What a Nocardia puris cupin domain asks of an antibody, one mutant at a time

The residue to look at first on this target is an aspartate close to the C-terminal end of the chain shown. It sits in a loop, carries a negative charge, and the starting antibody reaches it from several VL positions at once. The target is a cupin domain-containing protein from Nocardia puris, and the binder is an antibody Fv, VH paired with VL. Nothing here has been tested at the bench: the structures and the effects on binding all come out of a model.

Target sequence: MAAPRRGSAHVCAWRLTVAPGREPDAPHVLDRDEIFMVVAGRLDVCGRVLEAGESAVIPAGEPIAVGNPGDEPAVAHVVIAAGFEATMADGSTMSPPWAR

Starting binder, VH and VL: VH: DVQLQESGPSLVKPSQTLSLTCSVTGDLVSRNVWSWIRKFPGNRLEYMGYVLPKGVTIYNPSLKSRISITRDTSKNQYYLDLNSVTTEDTATYYCANLPYGYWGQGTLVTVSA VL: DIVLTQSPATLSVTPGNSVSLSCRASQSVGNKLHWYQQKSHESPRLLIKYVSQLVSGIPSRFSGSGSGTDFTLSINSVETEDFGMYFCQQVYTFPITFGGGTKLEIK

Predicted complex (target, then binder):
């Protein structure tokens, strides 16, 4: 899966791999809707466990934390509008470098 | 300098909605993170929730069915509504700017029949 | 929820002596721990961010240390204006939580 590039000025998409047994990190909030499409394993998204072939939309403004309750790697394709910003519990913000 | 001031009733009856206003000066409600925090008798502090610059809210799960935080950017105010109160909601309520540590004076709200 | 346990609940000290206040987290919070002071009839005042970062305007006699689950606020040579309540706060995850507080009082 290629990282977003100049030809995708409006949308970011990437492949997310989460190690087995990974506890969710501290939750963050995005200012855009984020789509998860699970390809392999089990992905815990905000307390909802998605199996391979399942998808979820996390609306802008909902806290999100991602983990893997299973014993195999979880793989998902993730889609979000370009230029998104994440806000952490401490009030700090971040924009991932690869999303540009 | 940023200042925050709580206002609202000091006495609310059980089962009613507790409604408070935070008036902000020195910054825009639309540009920062604004929160509600309460301090119970006995000095226990509880984070209730906050509203982010783009209007996104995050609530303490213990209050999620009862709490609403809203704002009016034209008045530079944000609000707390806490539904279905009981005497256990008696506390001093603070509005606060979480990242920079600015707090209002606090307002005591008593829930009593 | 992450529970922050502060000890002691009350600490009596003679001005001029140094003290340390403990905050222990029920799970790791990394460096996402802040310290507040609240004097009688005043609002909480942020002293230290991220374990050890002294907030502008706070006297240098205040310092913080620790990581993960064990954190300490130290006051070197306590002054009379330092008496009051001290709270730790974790900002690692939701919900944000506070410790139960330590009361610093004159001996």
């Amino acid at each position: 899966m290629a990282a977003p590039r100049r030809g995708s000025a409006h949308v970011c998409a990437w492949r997310l791999t989460v190690a087995p047994g990974r506890e969710p990190d501290a939750p963050h909030v995005l200012d855009r809707d984020e789509i998860f499409m699970v390809v392999a394993g089990r992905l815990d998204v905000c307390g909802r466990v998605l199996e391979a072939g399942e998808s979820a939309v996390i609306p802008a403004g909902e806290p999100i934390a991602v983990g893997n309750p299973g014993d195999e790697p979880a793989v998902a394709h993730v889609v979000i509008a370009a230029g998104f910003e994440a806000t952490m519990a401490d009030g700090s913000t971040m924009s991932p470098p690869w999303a540009r | 300098d940023v200042q925050l001031q709580e206002s609202g009733p000091s006495l609310v009856k059980p089962s009613q909605t507790l409604s408070l206003t935070c008036s902000v000066t020195g910054d825009l409600v639309s540009r920062n993170v604004w929160s509600w925090i309460r301090k119970f008798p006995g000095n226990r502090l509880e984070y209730m929730g906050y509203v982010l610059p783009k209007g996104v809210t995050i609530y303490n799960p213990s209050l999620k069915s009862r709490i609403s935080i809203t704002r009016d950017t034209s008045k530079n105010q944000y609000y707390l509504d806490l539904n279905s109160v009981t005497t256990e909601d008696t506390a001093t309520y603070y509005c606060a700017n979480l990242p920079y540590g600015y707090w209002g004076q606090g307002t005591l709200v008593t829930v009593s029949a | 929820d992450i529970v922050l346990t502060q000890s002691p609940a009350t600490l009596s000290v003679t001005p001029g002596n140094s003290v340390s206040l403990s905050c222990r987290a029920s799970q790791s919070v990394g460096n996402k721990l802040h310290w507040y002071q609240q004097k009688s009839h005043e609002s909480p005042r942020l002293l230290i961010k991220y374990v050890s970062q002294l907030v502008s305007g706070i006297p240098s006699r205040f310092s913080g240390s620790g990581s993960g689950t064990d954190f300490t606020l130290s006051i070197n040579s306590v002054e009379t204006e330092d008496f009051g309540m001290y709270f730790c706060q974790q900002v690692y995850t939701f919900p944000i939580t506070f410790g139960g507080g330590t009361k610093l009082e004159i001996k």

Numbering runs straight along each chain shown, so it won't match the usual antibody schemes. The aspartate is target D90. In the starting model, VL K32 forms a salt bridge with it, VL Y50 hydrogen-bonds to it, and VL V91 packs on it. Next door, VL F94 lies over target P27, M88 and A89, with VL Y92 on A26, VL T93 on P27 and VL I96 on A89. VH comes in mostly through CDR-H2: Y50 hydrogen-bonds to the backbone of A89, L52 packs on T87, I58 packs on V29, and K54 makes a salt bridge with D31, though the like charge of target R32 is close by. From CDR-H3, VH P99 packs on G91. The site is therefore a mix of small nonpolar patches and acidic spots (D31, E62, E85, D90).

Each mutant below is built on the incumbent, meaning the best design up to that point. Try guessing the result from the first sentence or two before reading on.

1. The first mutation is VH Y50L, in CDR-H2. The tyrosine's side chain hydrogen-bonds to the backbone of target A89. If you make Y50L in this binder, predicted binding to the target stays put, so the incumbent remains the starting design. The new leucine has no steady contact with the target, while VH V56 now packs on A60. Leucine has no polar group to replace the lost hydrogen bond, so that bond is probably worth little here, or the new packing makes up for it.

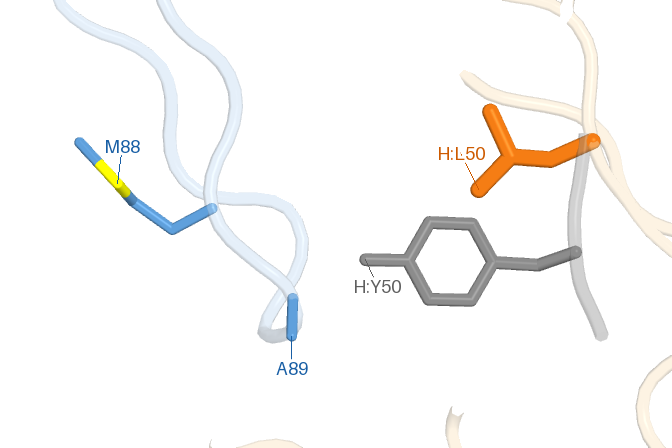
Close-up of VH Y50L near target M88 and A89, with the old side chain in gray, the new one in orange and the target's residues in blue. These views use one predicted model apiece and draw its polar contacts as dashes; some don't hold up in repeat predictions, and the text doesn't count them.

2. Next is VH P53R, also in CDR-H2. The proline has no steady contact with the target, although acidic E85 is within reach of this part of the loop. The model rates target engagement as improved relative to the incumbent, so P53R is carried forward. R53 forms a salt bridge with target E85, and it both hydrogen-bonds to and packs on T93. The likely reason is simple: a long, positively charged side chain now meets a negative one where there was no contact before.

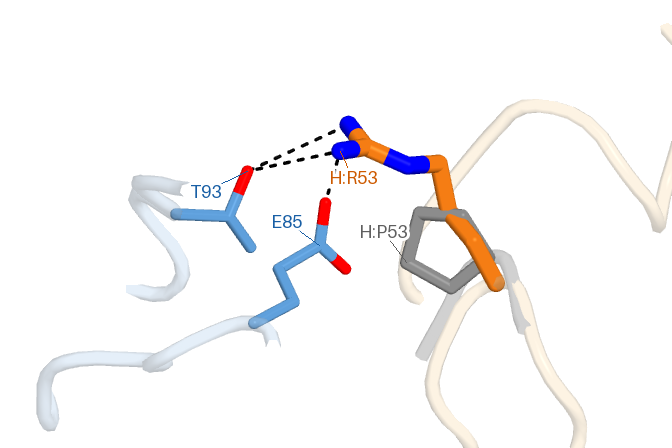
Close-up of VH P53R near target E85 and T93, with the old binder laid onto the new pose.

3. This mutant pairs VH V56L with VL V91W. In the incumbent, VH V56 packs on target D31, while VL V91, in CDR-L3, packs on D90 and also shares a backbone-to-backbone hydrogen bond with it. After the two mutations, the binder is predicted to hold on to the target more loosely than the incumbent does, and both are dropped. L56 shifts its packing to A60 and G61, and W91 spreads over M88, A89 and D90. VH Y50, V33 and P99 pick up contacts too, but the backbone bond at VL 91 goes, as do the hydrogen bonds from VH R53 to T93 and from VL Y50 to D90. Tryptophan's bulk may be what disturbs the polar contacts, but with two changes made together the blame can't be assigned.

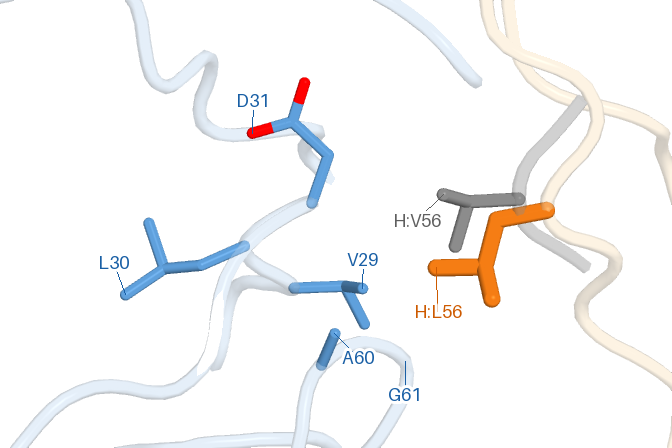
Close-up of VH V56L near target V29, L30, D31, A60 and G61.

4. VL F94Y changes the broadest contact in CDR-L3. In the incumbent, F94 packs on target P27, H28, V29, P63, M88 and A89. Should F94Y be adopted, the model expects the target to be held equally tightly, so phenylalanine stays. Y94 keeps most of that packing, though not the part on P27, and its side chain gains hydrogen bonds to the backbone of T87 and M88. VL Y50 also packs on D90. Tyrosine is a phenylalanine with a hydroxyl added, so it can keep the aromatic contact and add a polar one; in this background the addition brings no predicted gain.

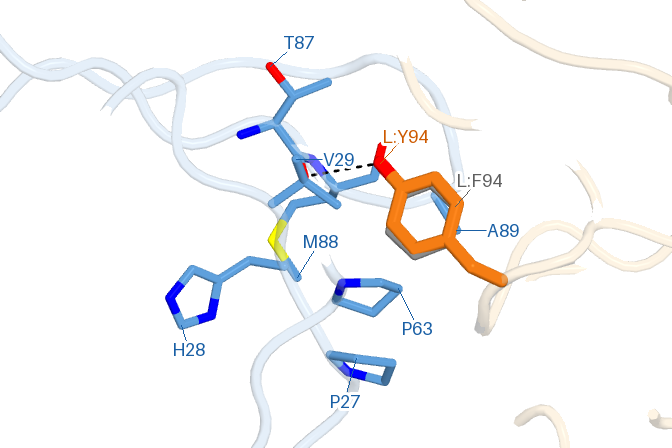
Close-up of VL F94Y near target P27, H28, V29, P63, T87, M88 and A89.

5. Two CDR-H2 residues grow together in VH L52F + V56Y. L52 packs on target T87 and V56 on D31. With both mutations, the binder appears in the model to bind the target less tightly, and the incumbent stands. F52 still packs on T87, and Y56 packs on D31 and now G61, so the local contacts look intact or even larger. What goes missing is on the other chain, where VL F94 no longer packs on H28. Two bulkier rings may push the chains slightly out of place, but the contacts don't settle it, nor which mutation matters more.

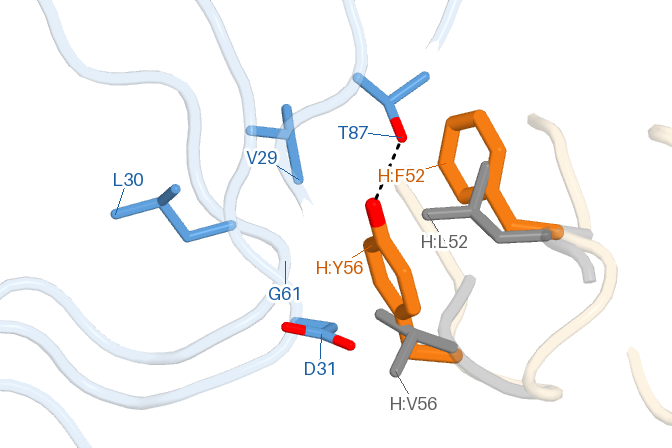
Close-up of VH V56Y and L52F near target V29, L30, D31, G61 and T87.

6. VH L52Q takes the same leucine, with its packing on target T87, and makes it polar. The L52Q variant should bind the target less tightly than the incumbent, according to the model, and is set aside. Q52 only grazes D31, E85 and T87. VH Y50 moves its contact to T87 and gives up its hydrogen bond to the backbone of A89. Glutamine is about as large as leucine but polar, and it finds no firm hydrogen bond here to pay for the lost nonpolar contact, which is probably the problem.

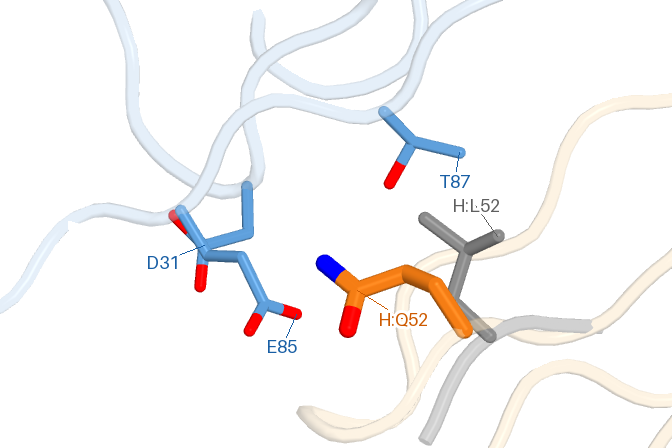
Close-up of VH L52Q near target D31, E85 and T87.

7. VH R53T + K54Y removes two neighboring positive charges. R53 holds target E85 through a salt bridge and also contacts T93, while K54 makes only light contact with D31 and G83. If you make both mutations, predicted binding goes down by a wide margin, and the incumbent keeps its arginine and lysine. The model can't place this variant reliably, so there are no new contacts to interpret. Losing two positive charges opposite D31 and E85 is a plausible cause, though the pair doesn't show which loss counts for more.

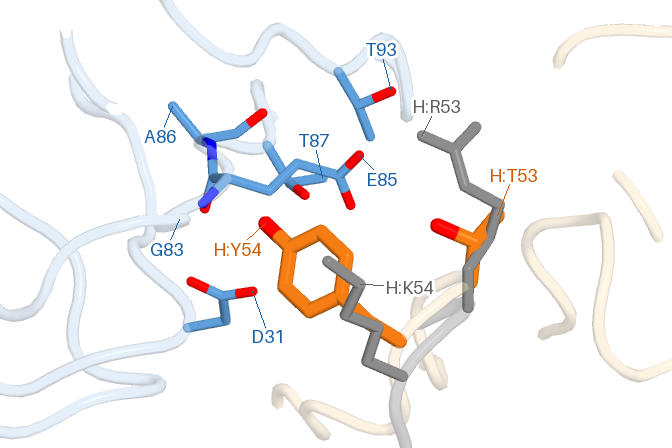
Close-up of VH K54Y and R53T near target D31, G83, E85, A86, T87 and T93, with the variant laid onto the earlier design's pose.

8. VH L52T returns to the residue that packs on target T87, this time with a smaller side chain. Predicted engagement is comparable to the incumbent's, so L52 stays. T52 still packs on T87, and VH K54 now packs on D31, while VL I96 lets go of A89. Threonine is partly polar, but it has a methyl group to offer, which may be why it keeps the contact that glutamine did not.

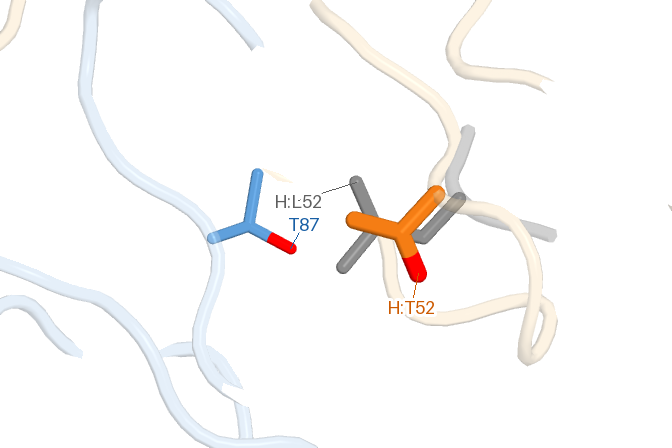
Close-up of VH L52T near target T87.

9. VH R53K + VL Y50R changes one residue on each chain. R53 contacts target E85 and T93 as before, and VL Y50, in CDR-L2, hydrogen-bonds to D90. After the change, the binder is predicted to hold on to the target about as tightly as the incumbent does, and neither mutation is kept. K53 retains the hydrogen bond to T93 but not the salt bridge with E85, and R50 has no steady contact. Both replacements are positively charged near an acidic site, which may soften the loss of specific contacts, but two changes could also be offsetting each other.

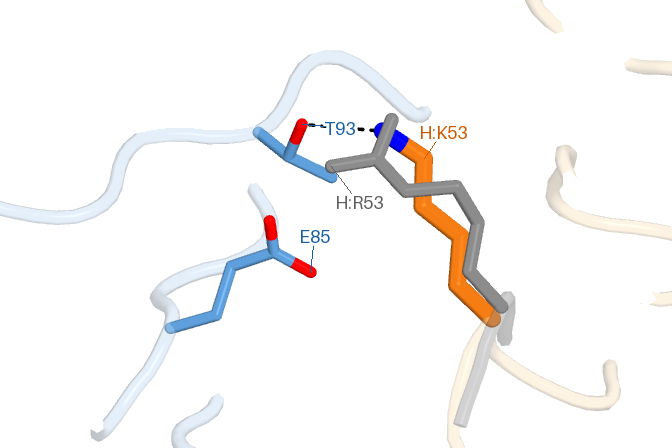
Close-up of VH R53K near target E85 and T93.

10. VH P99G + VL V91P alters both CDR3 loops. P99 packs on target G91; V91 packs on D90 and pairs with it backbone to backbone. Should these be adopted, the model expects the target to be held much more weakly, so both are rejected. No trustworthy pose comes back. Proline has no backbone N–H and glycine has no side chain, so each could cost a contact and alter its loop; the pair can't be separated.

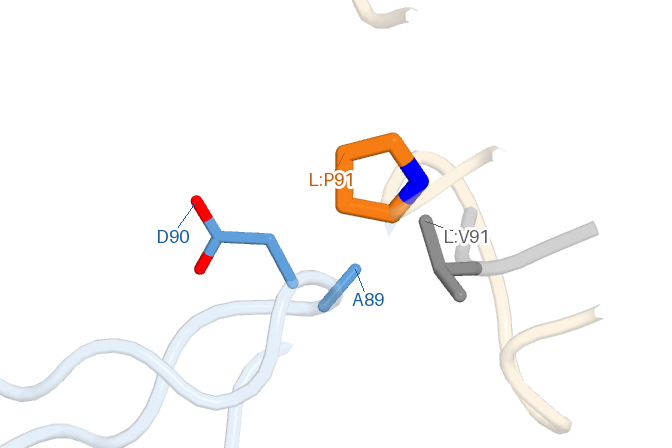
Close-up of VL V91P near target A89 and D90.

11. VL F94V trims the large aromatic that covers target P27, H28, V29, P63, M88 and A89. With F94V, the binder appears in the model to bind the target less tightly, and F94 stays. The new pose is too uncertain to read contacts from. Valine is nonpolar too, so the likely loss is in size and aromatic surface: it is too small to cover six residues.

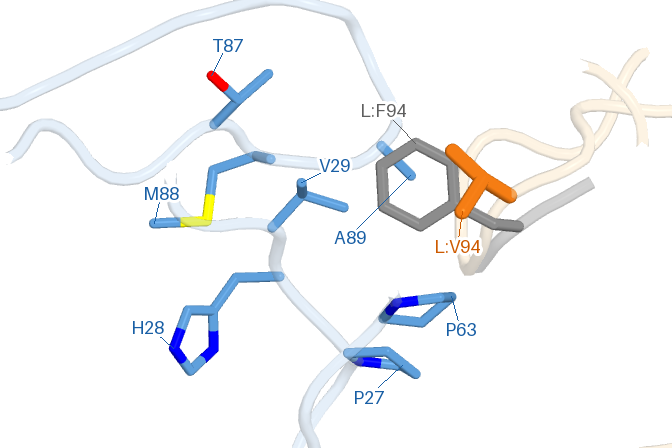
Close-up of VL F94V near target P27, H28, V29, P63, T87, M88 and A89.

12. VL K32D reverses the charge on the CDR-L1 residue that forms a salt bridge with target D90. The K32D variant should bind the target far less tightly than the incumbent, by the model's reckoning, and it goes no further. Its pose can't be relied on either. An aspartate facing an aspartate most likely swaps attraction for repulsion.

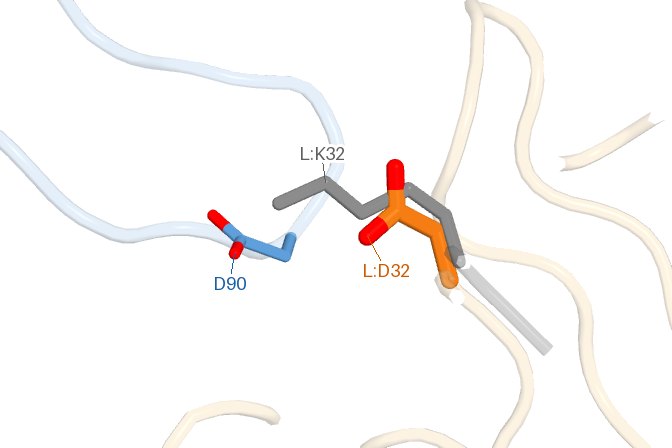
Close-up of VL K32D near target D90.

13. VH I58T swaps a greasy CDR-H2 side chain, which packs on target V29, for a smaller one with a hydroxyl. If you make I58T in this binder, predicted binding goes up, and the incumbent now carries P53R and I58T in VH. T58 still packs on V29, adds packing on G61, and its side chain hydrogen-bonds to the backbone of G61. Keeping the nonpolar contact while gaining a polar one is the probable reason.

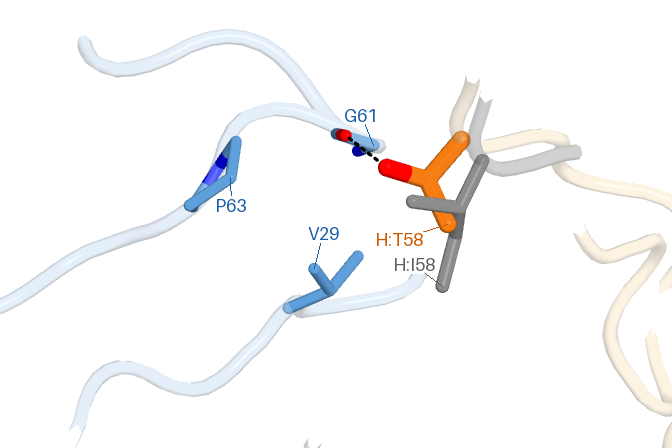
Close-up of VH I58T near target V29, G61 and P63.

14. VH K54R keeps the positive charge in CDR-H2 but changes its shape. K54 packs on target D31, with like-charged R32 nearby. Predicted engagement is comparable to the incumbent's, so lysine remains. R54 makes a salt bridge with D31 and hydrogen-bonds to the backbone of G83, yet still sits near R32. That leftover repulsion may cancel the gains, although the contacts alone don't prove it.

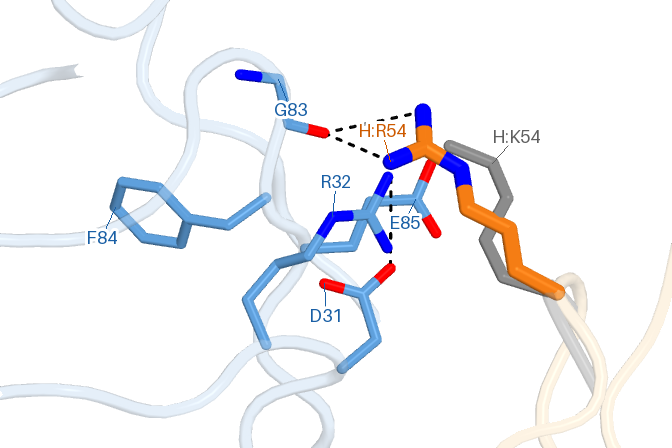
Close-up of VH K54R near target D31, R32, G83, F84 and E85.

15. VL Y50F + Y92Q removes a hydroxyl in CDR-L2 and an aromatic ring in CDR-L3. Y50 hydrogen-bonds to target D90, and Y92 packs on A26. After these changes, the binder is predicted to hold on to the target far more loosely than the incumbent does, and both tyrosines stay. The model gives no dependable pose. Phenylalanine can't make the side-chain hydrogen bond to D90 and glutamine has no ring to lay on A26, so either could be at fault.

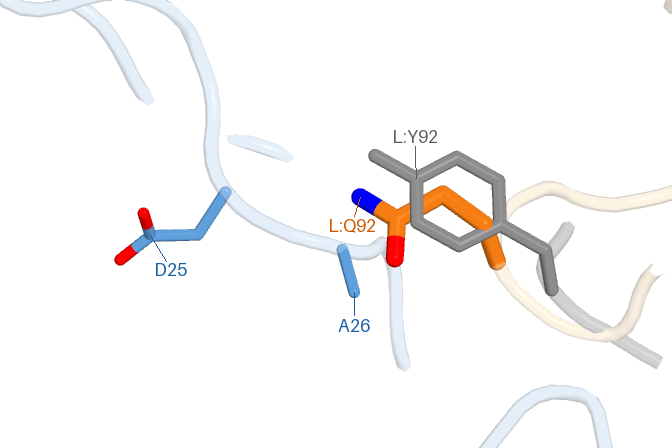
Close-up of VL Y92Q near target D25 and A26.

16. VH K54I tests the same lysine, beside target D31 and R32, with its charge removed. Should K54I be adopted, the model expects the target to be held much more weakly, and K54 stays. No reliable contacts can be read. Since arginine is tolerated here and isoleucine is not, the positive charge beside D31 is probably what counts.

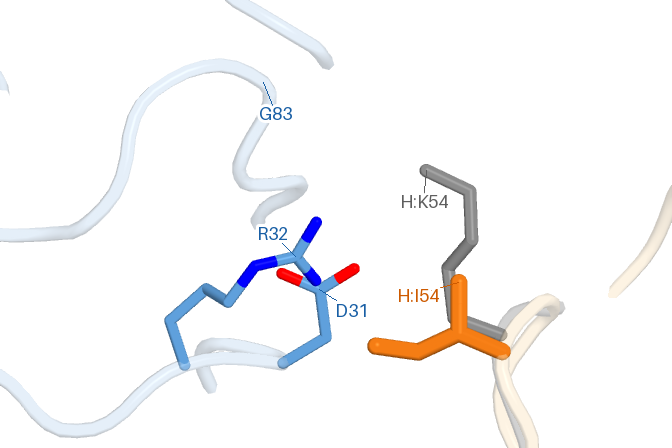
Close-up of VH K54I near target D31, R32 and G83.

17. VL K32N returns to the salt bridge with target D90 and makes the residue neutral instead of negative. With K32N, the binder appears in the model to bind the target just as tightly, so nothing changes. N32 has no steady contact, but VH Y50 packs on G91 and VH K64, a framework residue, forms a salt bridge with E62. Those may compensate. Set beside K32D, this suggests that a negative charge does more harm here than losing the positive one.

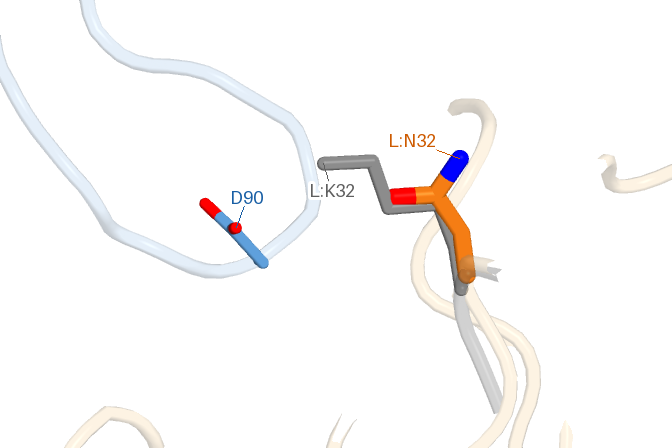
Close-up of VL K32N near target D90.

18. VH T57A + VL F94Y joins a CDR-H2 trim to a mutation seen before. T57 merely brushes target G61, while F94 covers P27, H28, V29, P63, M88 and A89. The double mutant should bind the target more tightly than the incumbent, the model predicts, and both mutations are kept. A57 brushes G61 just as T57 did. Y94 keeps all of F94's packing, and its side chain hydrogen-bonds to the backbone of T87 and M88. Those bonds are the visible gain, but F94Y alone came out even in an earlier background and T57A is never tried alone, so the credit stays shared.

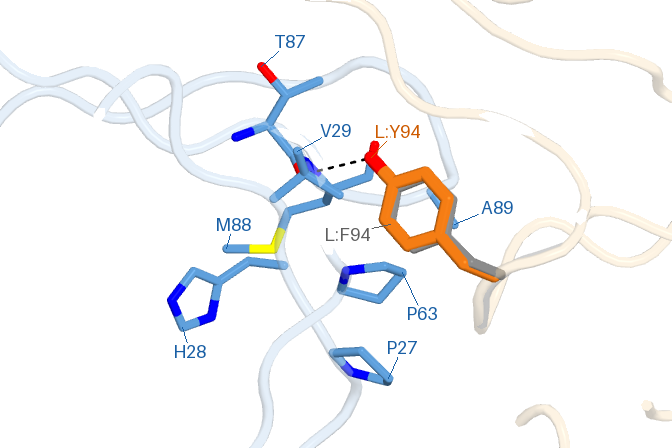
Close-up of VL F94Y near target P27, H28, V29, P63, T87, M88 and A89.

The overall best design is therefore the starting antibody with P53R, T57A and I58T in VH and F94Y in VL. It is predicted to bind far better than the start.

Final binder, VH and VL: VH: DVQLQESGPSLVKPSQTLSLTCSVTGDLVSRNVWSWIRKFPGNRLEYMGYVLRKGVATYNPSLKSRISITRDTSKNQYYLDLNSVTTEDTATYYCANLPYGYWGQGTLVTVSA VL: DIVLTQSPATLSVTPGNSVSLSCRASQSVGNKLHWYQQKSHESPRLLIKYVSQLVSGIPSRFSGSGSGTDFTLSINSVETEDFGMYFCQQVYTYPITFGGGTKLEIK

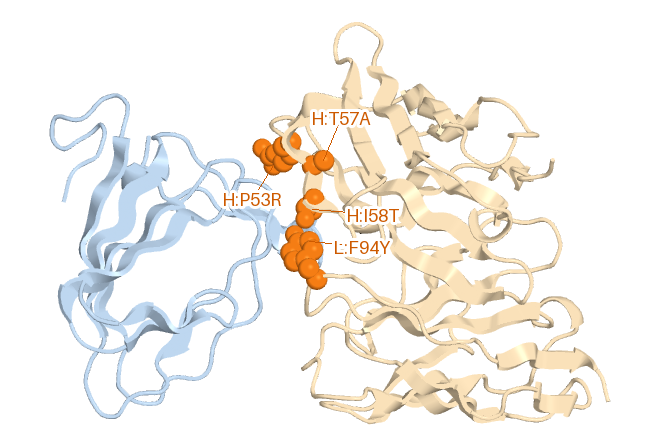
The whole final complex, with the target in pale blue, the binder in pale orange, and the side chains that differ from the start as orange spheres.

So what does this target want? The predictions favor positive charge from VH CDR-H2 toward the acidic side of the site. At VH 53, arginine reaches E85 and improves on proline; lysine looks acceptable, though it was tried only alongside another change. At VH 54, keep lysine or arginine near D31, and avoid isoleucine.

Around those charges, the predictions favor modest side chains with some nonpolar surface. VH 52 accepts leucine or threonine against T87, but not glutamine. VH 58 does best with threonine, which touches V29 and bonds to the backbone of G61. Enlarging VH 56 never helped, but it always came with a second mutation, so treat that as a caution. VH Y50 seems replaceable, at least by leucine.

On VL, position 94 needs a large aromatic: phenylalanine and tyrosine both serve, tyrosine is in the best design, and valine is too small. At VL 32, lysine pairs with D90 and asparagine is tolerated, but aspartate should be avoided. Leaving VL V91, VL Y92 and VH P99 alone is the safer choice, since changes there came out worse, though always in pairs. VL Y50 is less clear: arginine passed in one pair and phenylalanine was in a pair that failed badly.

The broader lesson is to match the acidic spots with positive charge, keep an aromatic over the nonpolar patch, and add a polar group where it can reach the target's backbone without giving up packing already in place.